The surface this minibinder covers is a patchwork of strands, helices and loops, with charged, polar and nonpolar residues all represented. It belongs to a DUF3010 domain-containing protein from Pseudomonadota.

The target sequence, which may be one domain of that protein: MSKICGIELKGHEAIFTVLENKGDDSFAVKAVDKKKISLKDSENRECIKEFKKEINEFFDTNDVSKIYIKKRNKKGDFAGGADTFKMEAIIQDSDVEDVILISSQAISSYQKKNDADMPSELNKYQHNAYLTAVTGAKK

The 65-residue starting binder: GMSAEERDIEEFVLRQNLSDVEGDIADVRYRMRNRGADHEALIAELRRFLERYRIFRRRIARFEQ

This is the structural model for those sequences.
Amino acid sequence: MSKICGIELKGHEAIFTVLENKGDDSFAVKAVDKKKISLKDSENRECIKEFKKEINEFFDTNDVSKIYIKKRNKKGDFAGGADTFKMEAIIQDSDVEDVILISSQAISSYQKKNDADMPSELNKYQHNAYLTAVTGAKK
Amino acid sequence: GMSAEERDIEEFVLRQNLSDVEGDIADVRYRMRNRGADHEALIAELRRFLERYRIFRRRIARFEQ
Repeated sequence: MSKICGIELKGHEAIFTVLENKGDDSFAVKAVDKKKISLKDSENRECIKEFKKEINEFFDTNDVSKIYIKKRNKKGDFAGGADTFKMEAIIQDSDVEDVILISSQAISSYQKKNDADMPSELNKYQHNAYLTAVTGAKK
Repeated sequence: GMSAEERDIEEFVLRQNLSDVEGDIADVRYRMRNRGADHEALIAELRRFLERYRIFRRRIARFEQ
């Protein structure tokens, strides 16, 4: 059974929540060995290659077929740091073809309408990745 | 005037931007640990992120009355 993955890009880390659709618009958290993968040096080609390899191994191991990434602003006072956009591009070029960017506005609207419960097995730092996945999956 | 729903969305987005800039600050600190790091450039970058942090805090304060 294929899984969906929500991703928050923060600093030099990609933070994951992997979900399995239980039907009826409900989701269960899939237990995973890694909840974060780091881009150790975004100006080093070998570090970039290792990040992409780790990402593809993670998606393959966890049977991920669809990815939702929390969108960062590219311009203005709220623009995200450069490393987050490098990770975004690397993930968009991963072995998983179905990658969708989800805005904070969409996440906020979903949460207000659906009052999504936060699964207790998630670490606090995974909450945005979780919200991203459920928002994207509930189109 | 802004509706209650519009206000809630604005506050959520601001809090997400605050969380994002906290990550950016942590990343600059991580990069400063590198012996070959350009510390002058990193300090300038840190100052910019800290100013954004202050701006987000001020805007969020409007929702805490």

Every structure and outcome here comes from a computer prediction, and none has been checked by experiment. Each variant carries one binder mutation and is compared with the parent sequence, meaning the best design up to that point.

## Asp20 to glutamine

What happens when D20Q removes a negative charge from the binder's first helix? The starting binder cannot be placed reliably on the target, so Asp20 has no known partners. The variant scores below the parent sequence, and aspartate stays. Its placement is also uncertain, leaving no contacts to explain the result.

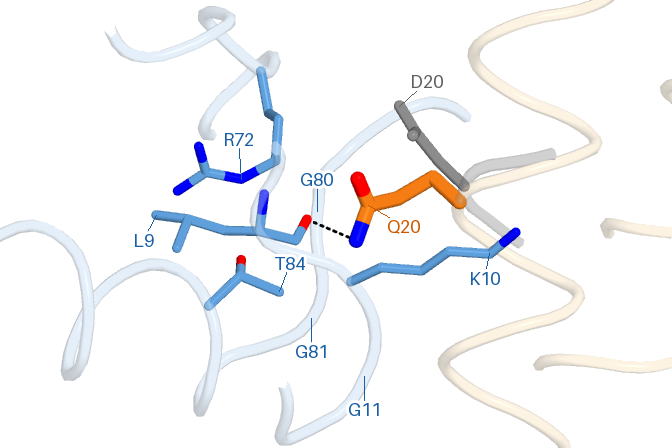
D20Q, with the old side chain in gray, the new one in orange, and target residues including Lys10, Arg72 and Thr84 in blue. These views use one predicted model apiece and draw its polar contacts as dashes; the text follows the consensus of the predictions, so the two can differ.

## Phe56 to leucine

Does the second helix need an aromatic ring at position 56? F56L replaces a phenylalanine whose contacts are likewise undefined. The calculation shows no real preference, so the parent sequence stands. In the variant's model, Leu56 rests against target Phe78.

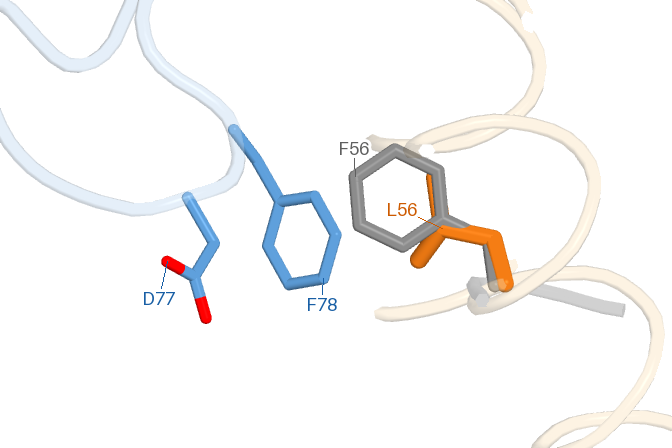
F56L beside target Asp77 and Phe78.

## Asn34 to leucine

How does a nonpolar residue fare in the binder's loop? N34L replaces an asparagine with no reliably modelled partners. Predicted affinity rises, and the mutation is carried forward. Leu34 lies against target Asp41, perhaps adding buried surface along that residue's carbon atoms.

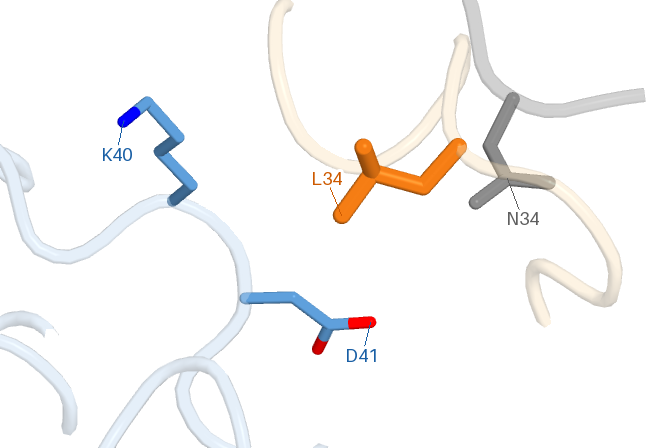
N34L near target Lys40 and Asp41.

## Arg52 to alanine

What comes of trimming a long side chain in the second helix? R52A removes an arginine that hydrogen-bonds to the target backbone at Asp77 and Ala79 and leans on Asp77 and Phe78.

The calculation strongly favors this variant, which becomes the parent sequence. Ala52 still touches target Phe78, while binder Arg48 takes over the backbone hydrogen bonds. The small, helix-friendly alanine probably lets the target loop settle more comfortably while another arginine satisfies its backbone.

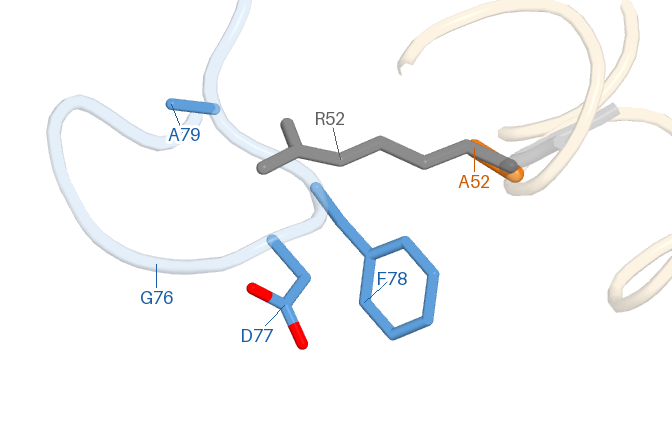
R52A with target Asp77, Phe78 and Ala79.

## Asp20 to leucine

Can nonpolar packing stand in for charge pairing? D20L replaces an aspartate that forms salt bridges with target Lys70 and Arg72 but also sits near the negative Glu8.

The predicted effect is negative, and Asp20 remains. Leucine meets target Glu8, Lys10 and Arg72, and contacts shift along the helix. Losing the salt bridges seems to cost more than relieving the repulsion returns.

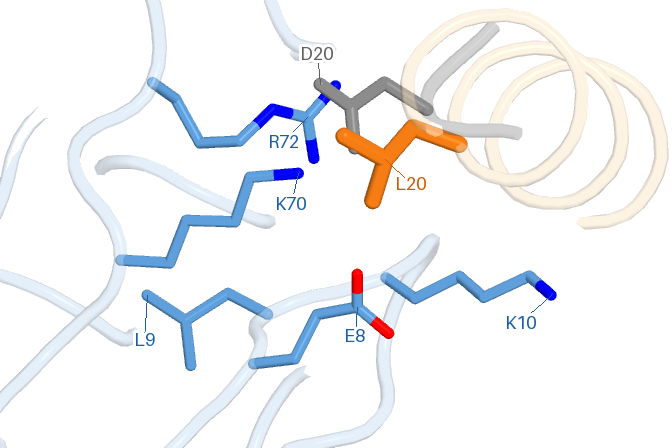
D20L among target Glu8, Lys10, Lys70 and Arg72.

## Gly23 to tyrosine

What does a large ring do partway along the first helix? G23Y replaces a glycine that only grazes target Lys10 and Gly11.

The variant scores far below the parent sequence. Tyrosine presses on target Lys10, but binder Asp27 and Arg31 lose contact with target Asp83, and binder Tyr30 no longer packs against target Lys40. The ring likely wedges this end of the helix away.

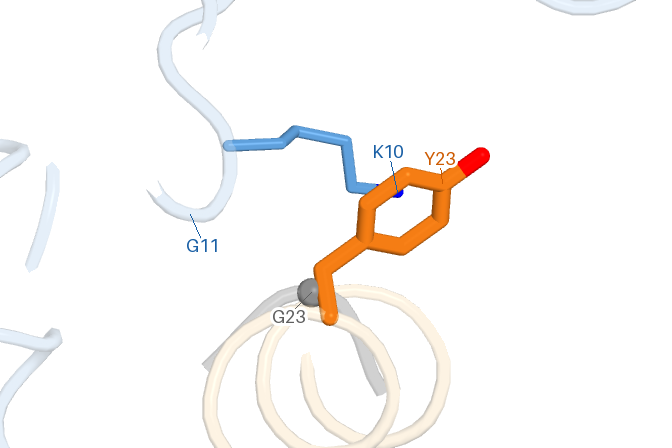
G23Y opposite target Lys10 and Gly11.

## Leu34 to glutamate

Would a charge suit the binder's loop? L34E swaps the leucine resting on target Asp41 for an acid.

Predicted affinity falls sharply, so leucine is kept. Glu34 merely brushes target Lys40, and binder Tyr30 loses its hydrogen bond to that residue's backbone. Repulsion from target Asp41 may compound the loss of packing.

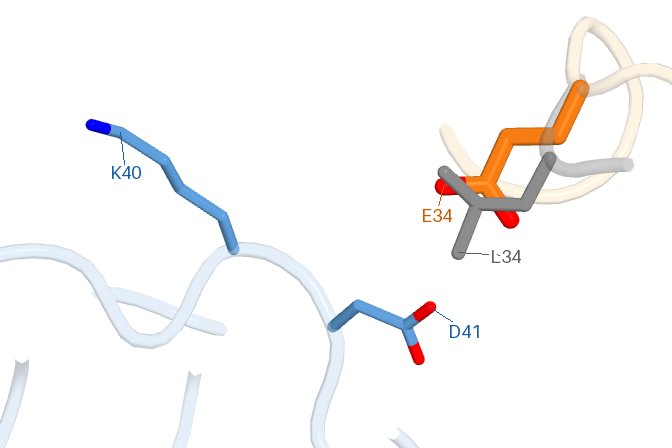
L34E beside target Lys40 and Asp41.

## Ser19 to glutamate

How does an acid behave near the target's Lys10? S19E replaces a first-helix serine that hydrogen-bonds to this lysine. The mutation is predicted to be tolerated, without a gain, and is not adopted. Glu19 hydrogen-bonds to target Asn128 but approaches target Glu8, so attraction and repulsion may roughly cancel.

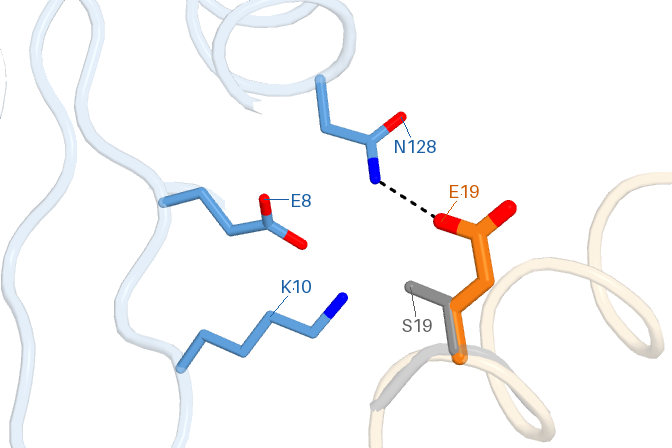
S19E with target Glu8, Lys10 and Asn128.

## Phe56 to tryptophan

Does a bigger ring make a difference against target Phe78? F56W enlarges the binder phenylalanine lying against it. The variant scores about level with the parent sequence, which is retained. Tryptophan reaches no new partner, and in the first helix, binder Phe12 gains packing while Val13 loses it.

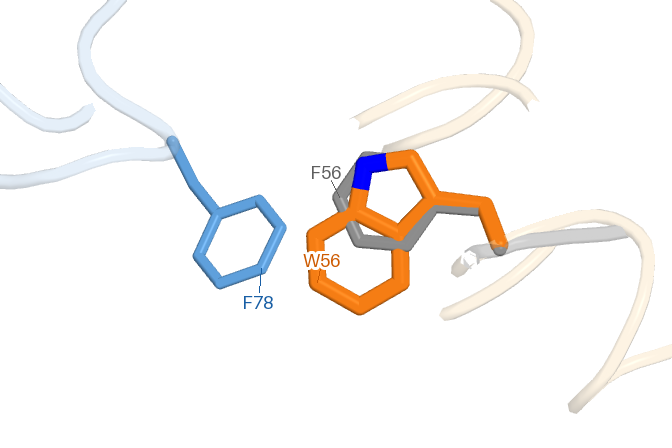
F56W next to target Phe78.

## Phe56 to leucine in a different background

What does F56L do with Leu34 and Ala52 in place? Here the outgoing phenylalanine sits against target Phe78.

This time the mutation is predicted to be advantageous, and it joins the parent sequence. Leucine keeps the Phe78 contact. Binder Gln16 gains a hydrogen bond to target Lys70, and binder Asn17 reaches target Asn73 and Phe78, although binder Arg48 releases the backbone of target Asp77. Leucine's shape may let the first helix seat more closely. Its earlier neutral result shows how much a mutation's predicted value can depend on the surrounding sequence.

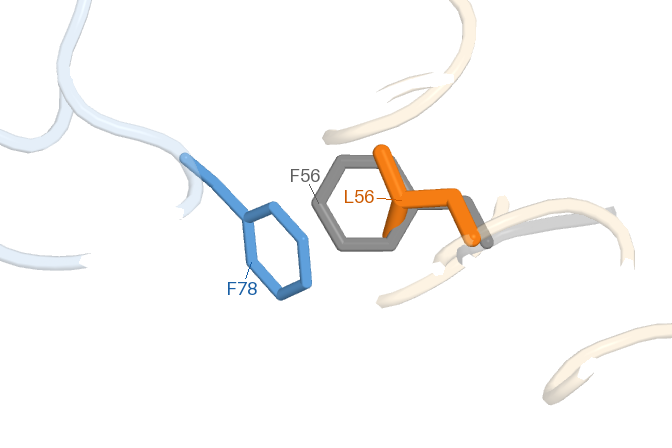
F56L next to target Phe78.

## Asp27 to leucine

Is it worth removing an acid that faces another acid? D27L replaces a first-helix aspartate that lies near target Asp83, touches Gly11 and hydrogen-bonds to His12.

The calculation disfavors the swap. Leucine contacts the same target residues but cannot make the hydrogen bond, and binder Tyr30 loses its hold on target His12 and Lys40. A small polar side chain probably helps keep this stretch aligned.

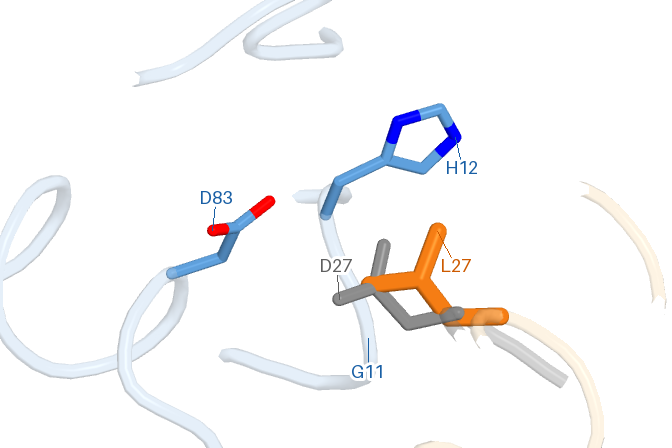
D27L among target Gly11, His12 and Asp83.

## Leu56 to tyrosine

How does a ring with a hydroxyl compare with leucine? L56Y changes a side chain nestled against target Phe78.

Predicted affinity falls, and Leu56 stays. Tyrosine still meets Phe78, but binder Gln16 and Asn17 lose their hydrogen bonds to target Lys70 and Asn73. This largely reverses the shifts seen with leucine, suggesting that position 56 influences how the other helix sits.

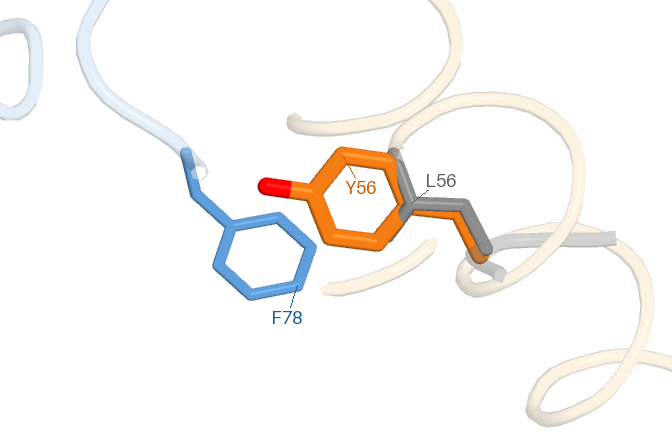
L56Y beside target Phe78.

## Asp20 to tyrosine

Could a large polar residue do the job of aspartate? D20Y replaces the acid paired with target Lys70 and Arg72.

The mutation is predicted to be severely damaging. Tyrosine hydrogen-bonds to target Glu8 and Lys70 and lies against Arg72, yet the salt bridges are gone, and binder Ile9, Gln16 and Asn17 each lose contact with a partner. Bulk probably adds to the cost of removing the charge, which glutamine and leucine also lack.

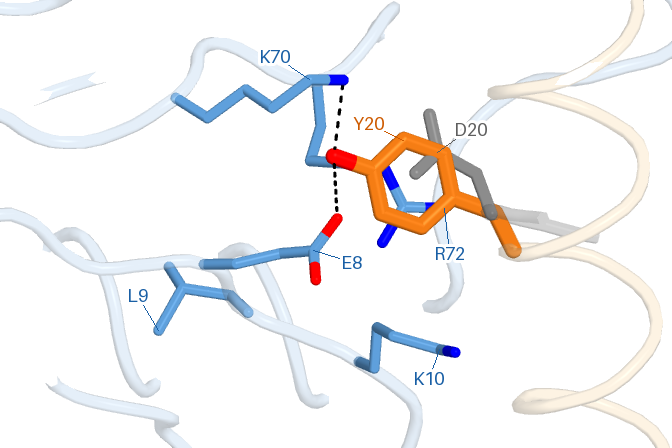
D20Y among target Glu8, Lys10, Lys70 and Arg72.

## Asp27 to serine

Does position 27 need its charge? D27S puts a small neutral residue where aspartate touches target Gly11 and hydrogen-bonds to His12.

Predicted affinity holds roughly steady, and the parent sequence keeps aspartate. Serine preserves those contacts and also bonds to the His12 backbone. Set beside the leucine variant, this suggests that compact size and hydrogen bonding matter more here than charge.

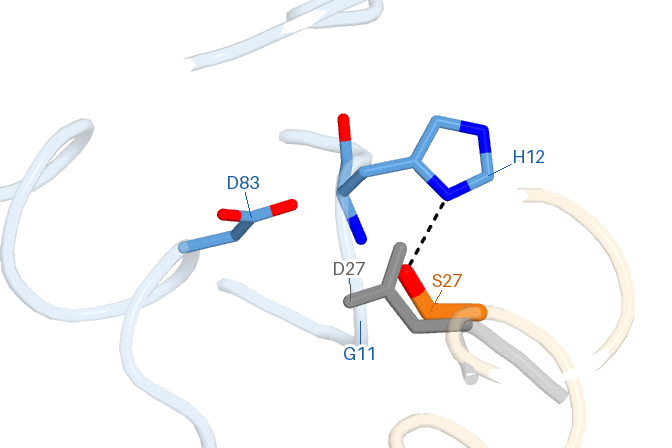
D27S with target Gly11, His12 and Asp83.

## Tyr30 to arginine

Can a flexible, positive side chain substitute for a ring late in the first helix? Y30R replaces a tyrosine that lies against target His12 and Lys40 and hydrogen-bonds to the Lys40 backbone.

The variant scores below the parent sequence. Arginine engages only His12, while binder Arg31 loses its salt bridge to target Asp83 and binder Leu34 leaves target Asp41. The rigid ring seems better suited to spanning these target loops.

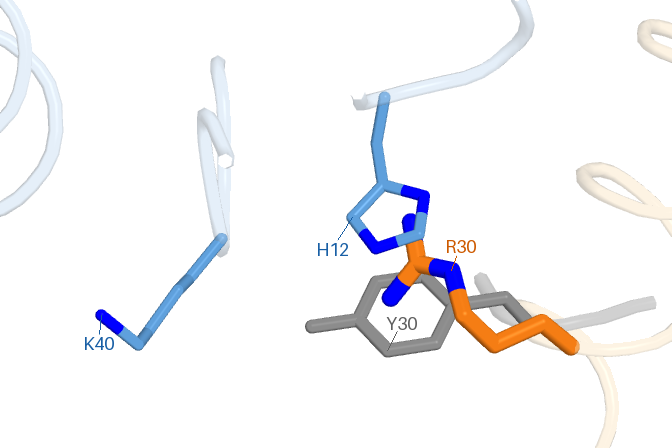
Y30R near target His12 and Lys40.

## Gly23 to alanine

What difference does a methyl group make? G23A adds one where glycine skims target Lys10 and Gly11.

The predicted effect is neutral, so glycine remains. Alanine rests on target Lys10, though binder Arg31 loses its salt bridge and binder Gln16 slips off target Ser104. There appears to be room for a methyl, but not for a tyrosine ring.

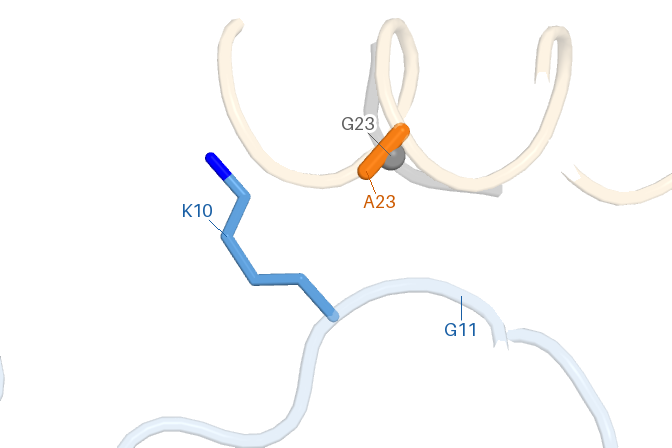
G23A opposite target Lys10 and Gly11.

## Ser19 to aspartate

How does a shorter acid fare at position 19? S19D replaces the serine hydrogen-bonded to target Lys10. The calculation rates the two about equally, and serine stays. Aspartate forms a salt bridge with Lys10, but as with glutamate, nearby target Glu8 may offset the attraction.

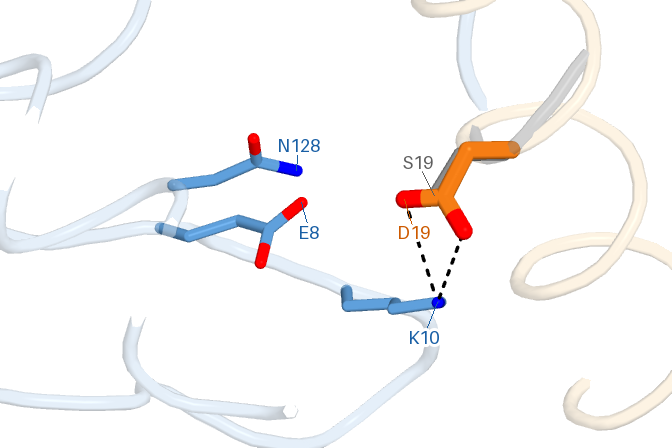
S19D with target Glu8, Lys10 and Asn128.

## Gln16 to asparagine

Does the length of this first-helix amide matter? Q16N shortens a glutamine that hydrogen-bonds to target Lys70 and Asn128 and lies against Lys70 and Ser104.

The variant scores much like the parent sequence and is not carried forward. Asparagine keeps everything except the bond to Asn128, which therefore looks dispensable.

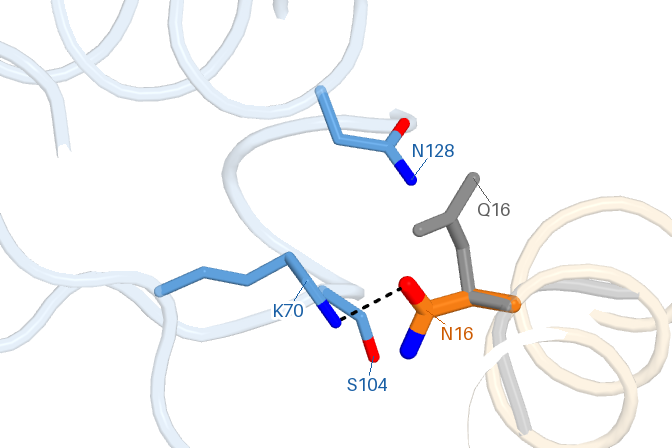
Q16N among target Lys70, Ser104 and Asn128.

## Phe49 to threonine

What happens when a small, branched residue faces the target's glycine-rich loop? F49T replaces a second-helix phenylalanine lying across target Gly80 and Gly81.

The calculation strongly disfavors it. Threonine finds no lasting partner, binder Arg48 loses its bond to the backbone of target Ala79, and binder Gln16 loses its bond to target Lys70. Glycines leave their backbone exposed, and a flat ring can probably cover it in a way threonine cannot.

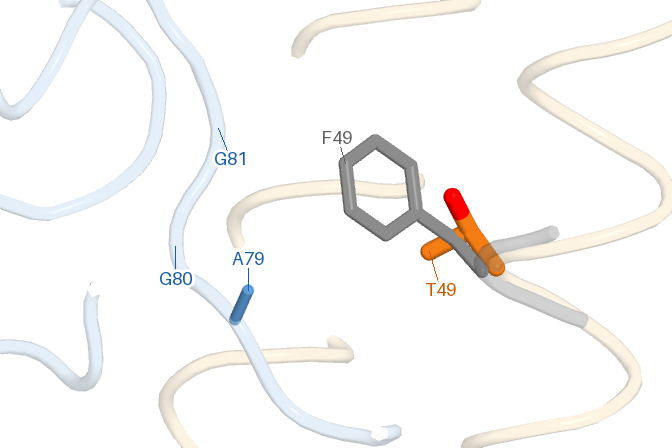
F49T beside target Ala79, Gly80 and Gly81.

## What this target wants from a binder

The best design in the series combines N34L, R52A and F56L. It scores far above the starting binder, and its interface is predicted with confidence.

Its sequence: GMSAEERDIEEFVLRQNLSDVEGDIADVRYRMRLRGADHEALIAELRRFLEAYRILRRRIARFEQ

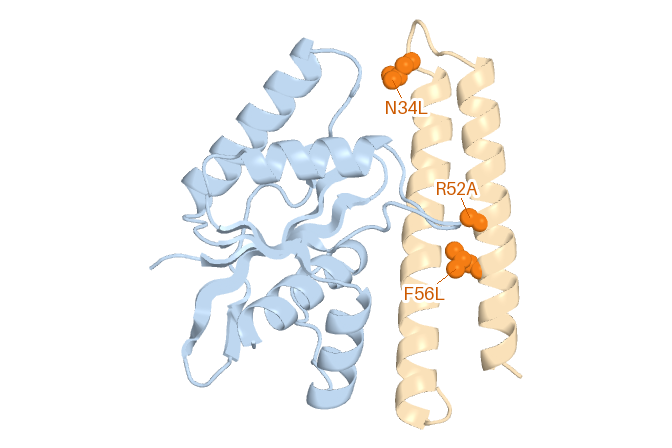
The final complex, with the target in pale blue, the binder in pale orange, and the side chains changed by N34L, R52A and F56L as orange spheres.

The predictions favor a first helix with a polar centre. Binder Asp20 pairs with target Lys70 and Arg72, and every uncharged replacement tried scores lower. Binder position 23 does best with glycine or alanine, position 27 with a small hydrogen-bonding residue, and position 30 with tyrosine rather than arginine. Positions 16 and 19 accept the polar alternatives tried. In the model, binder Asp8, Asp24 and Arg31 add salt bridges, while Ile9, Phe12 and Val13 cover a target helix, although no variant tests them.

Around the target loop containing Phe78, the calculation prefers well-fitted nonpolar side chains from the binder: Phe49 over the glycines, with Ala52 and Leu56 against the ring. Binder Arg48 bonds to that loop's backbone. In the binder's own loop, leucine is favored at position 34.

The predictions argue most strongly against a bulky ring at binder position 20 or 23, glutamate at 34, arginine at 52, and trading the ring at 49 for threonine.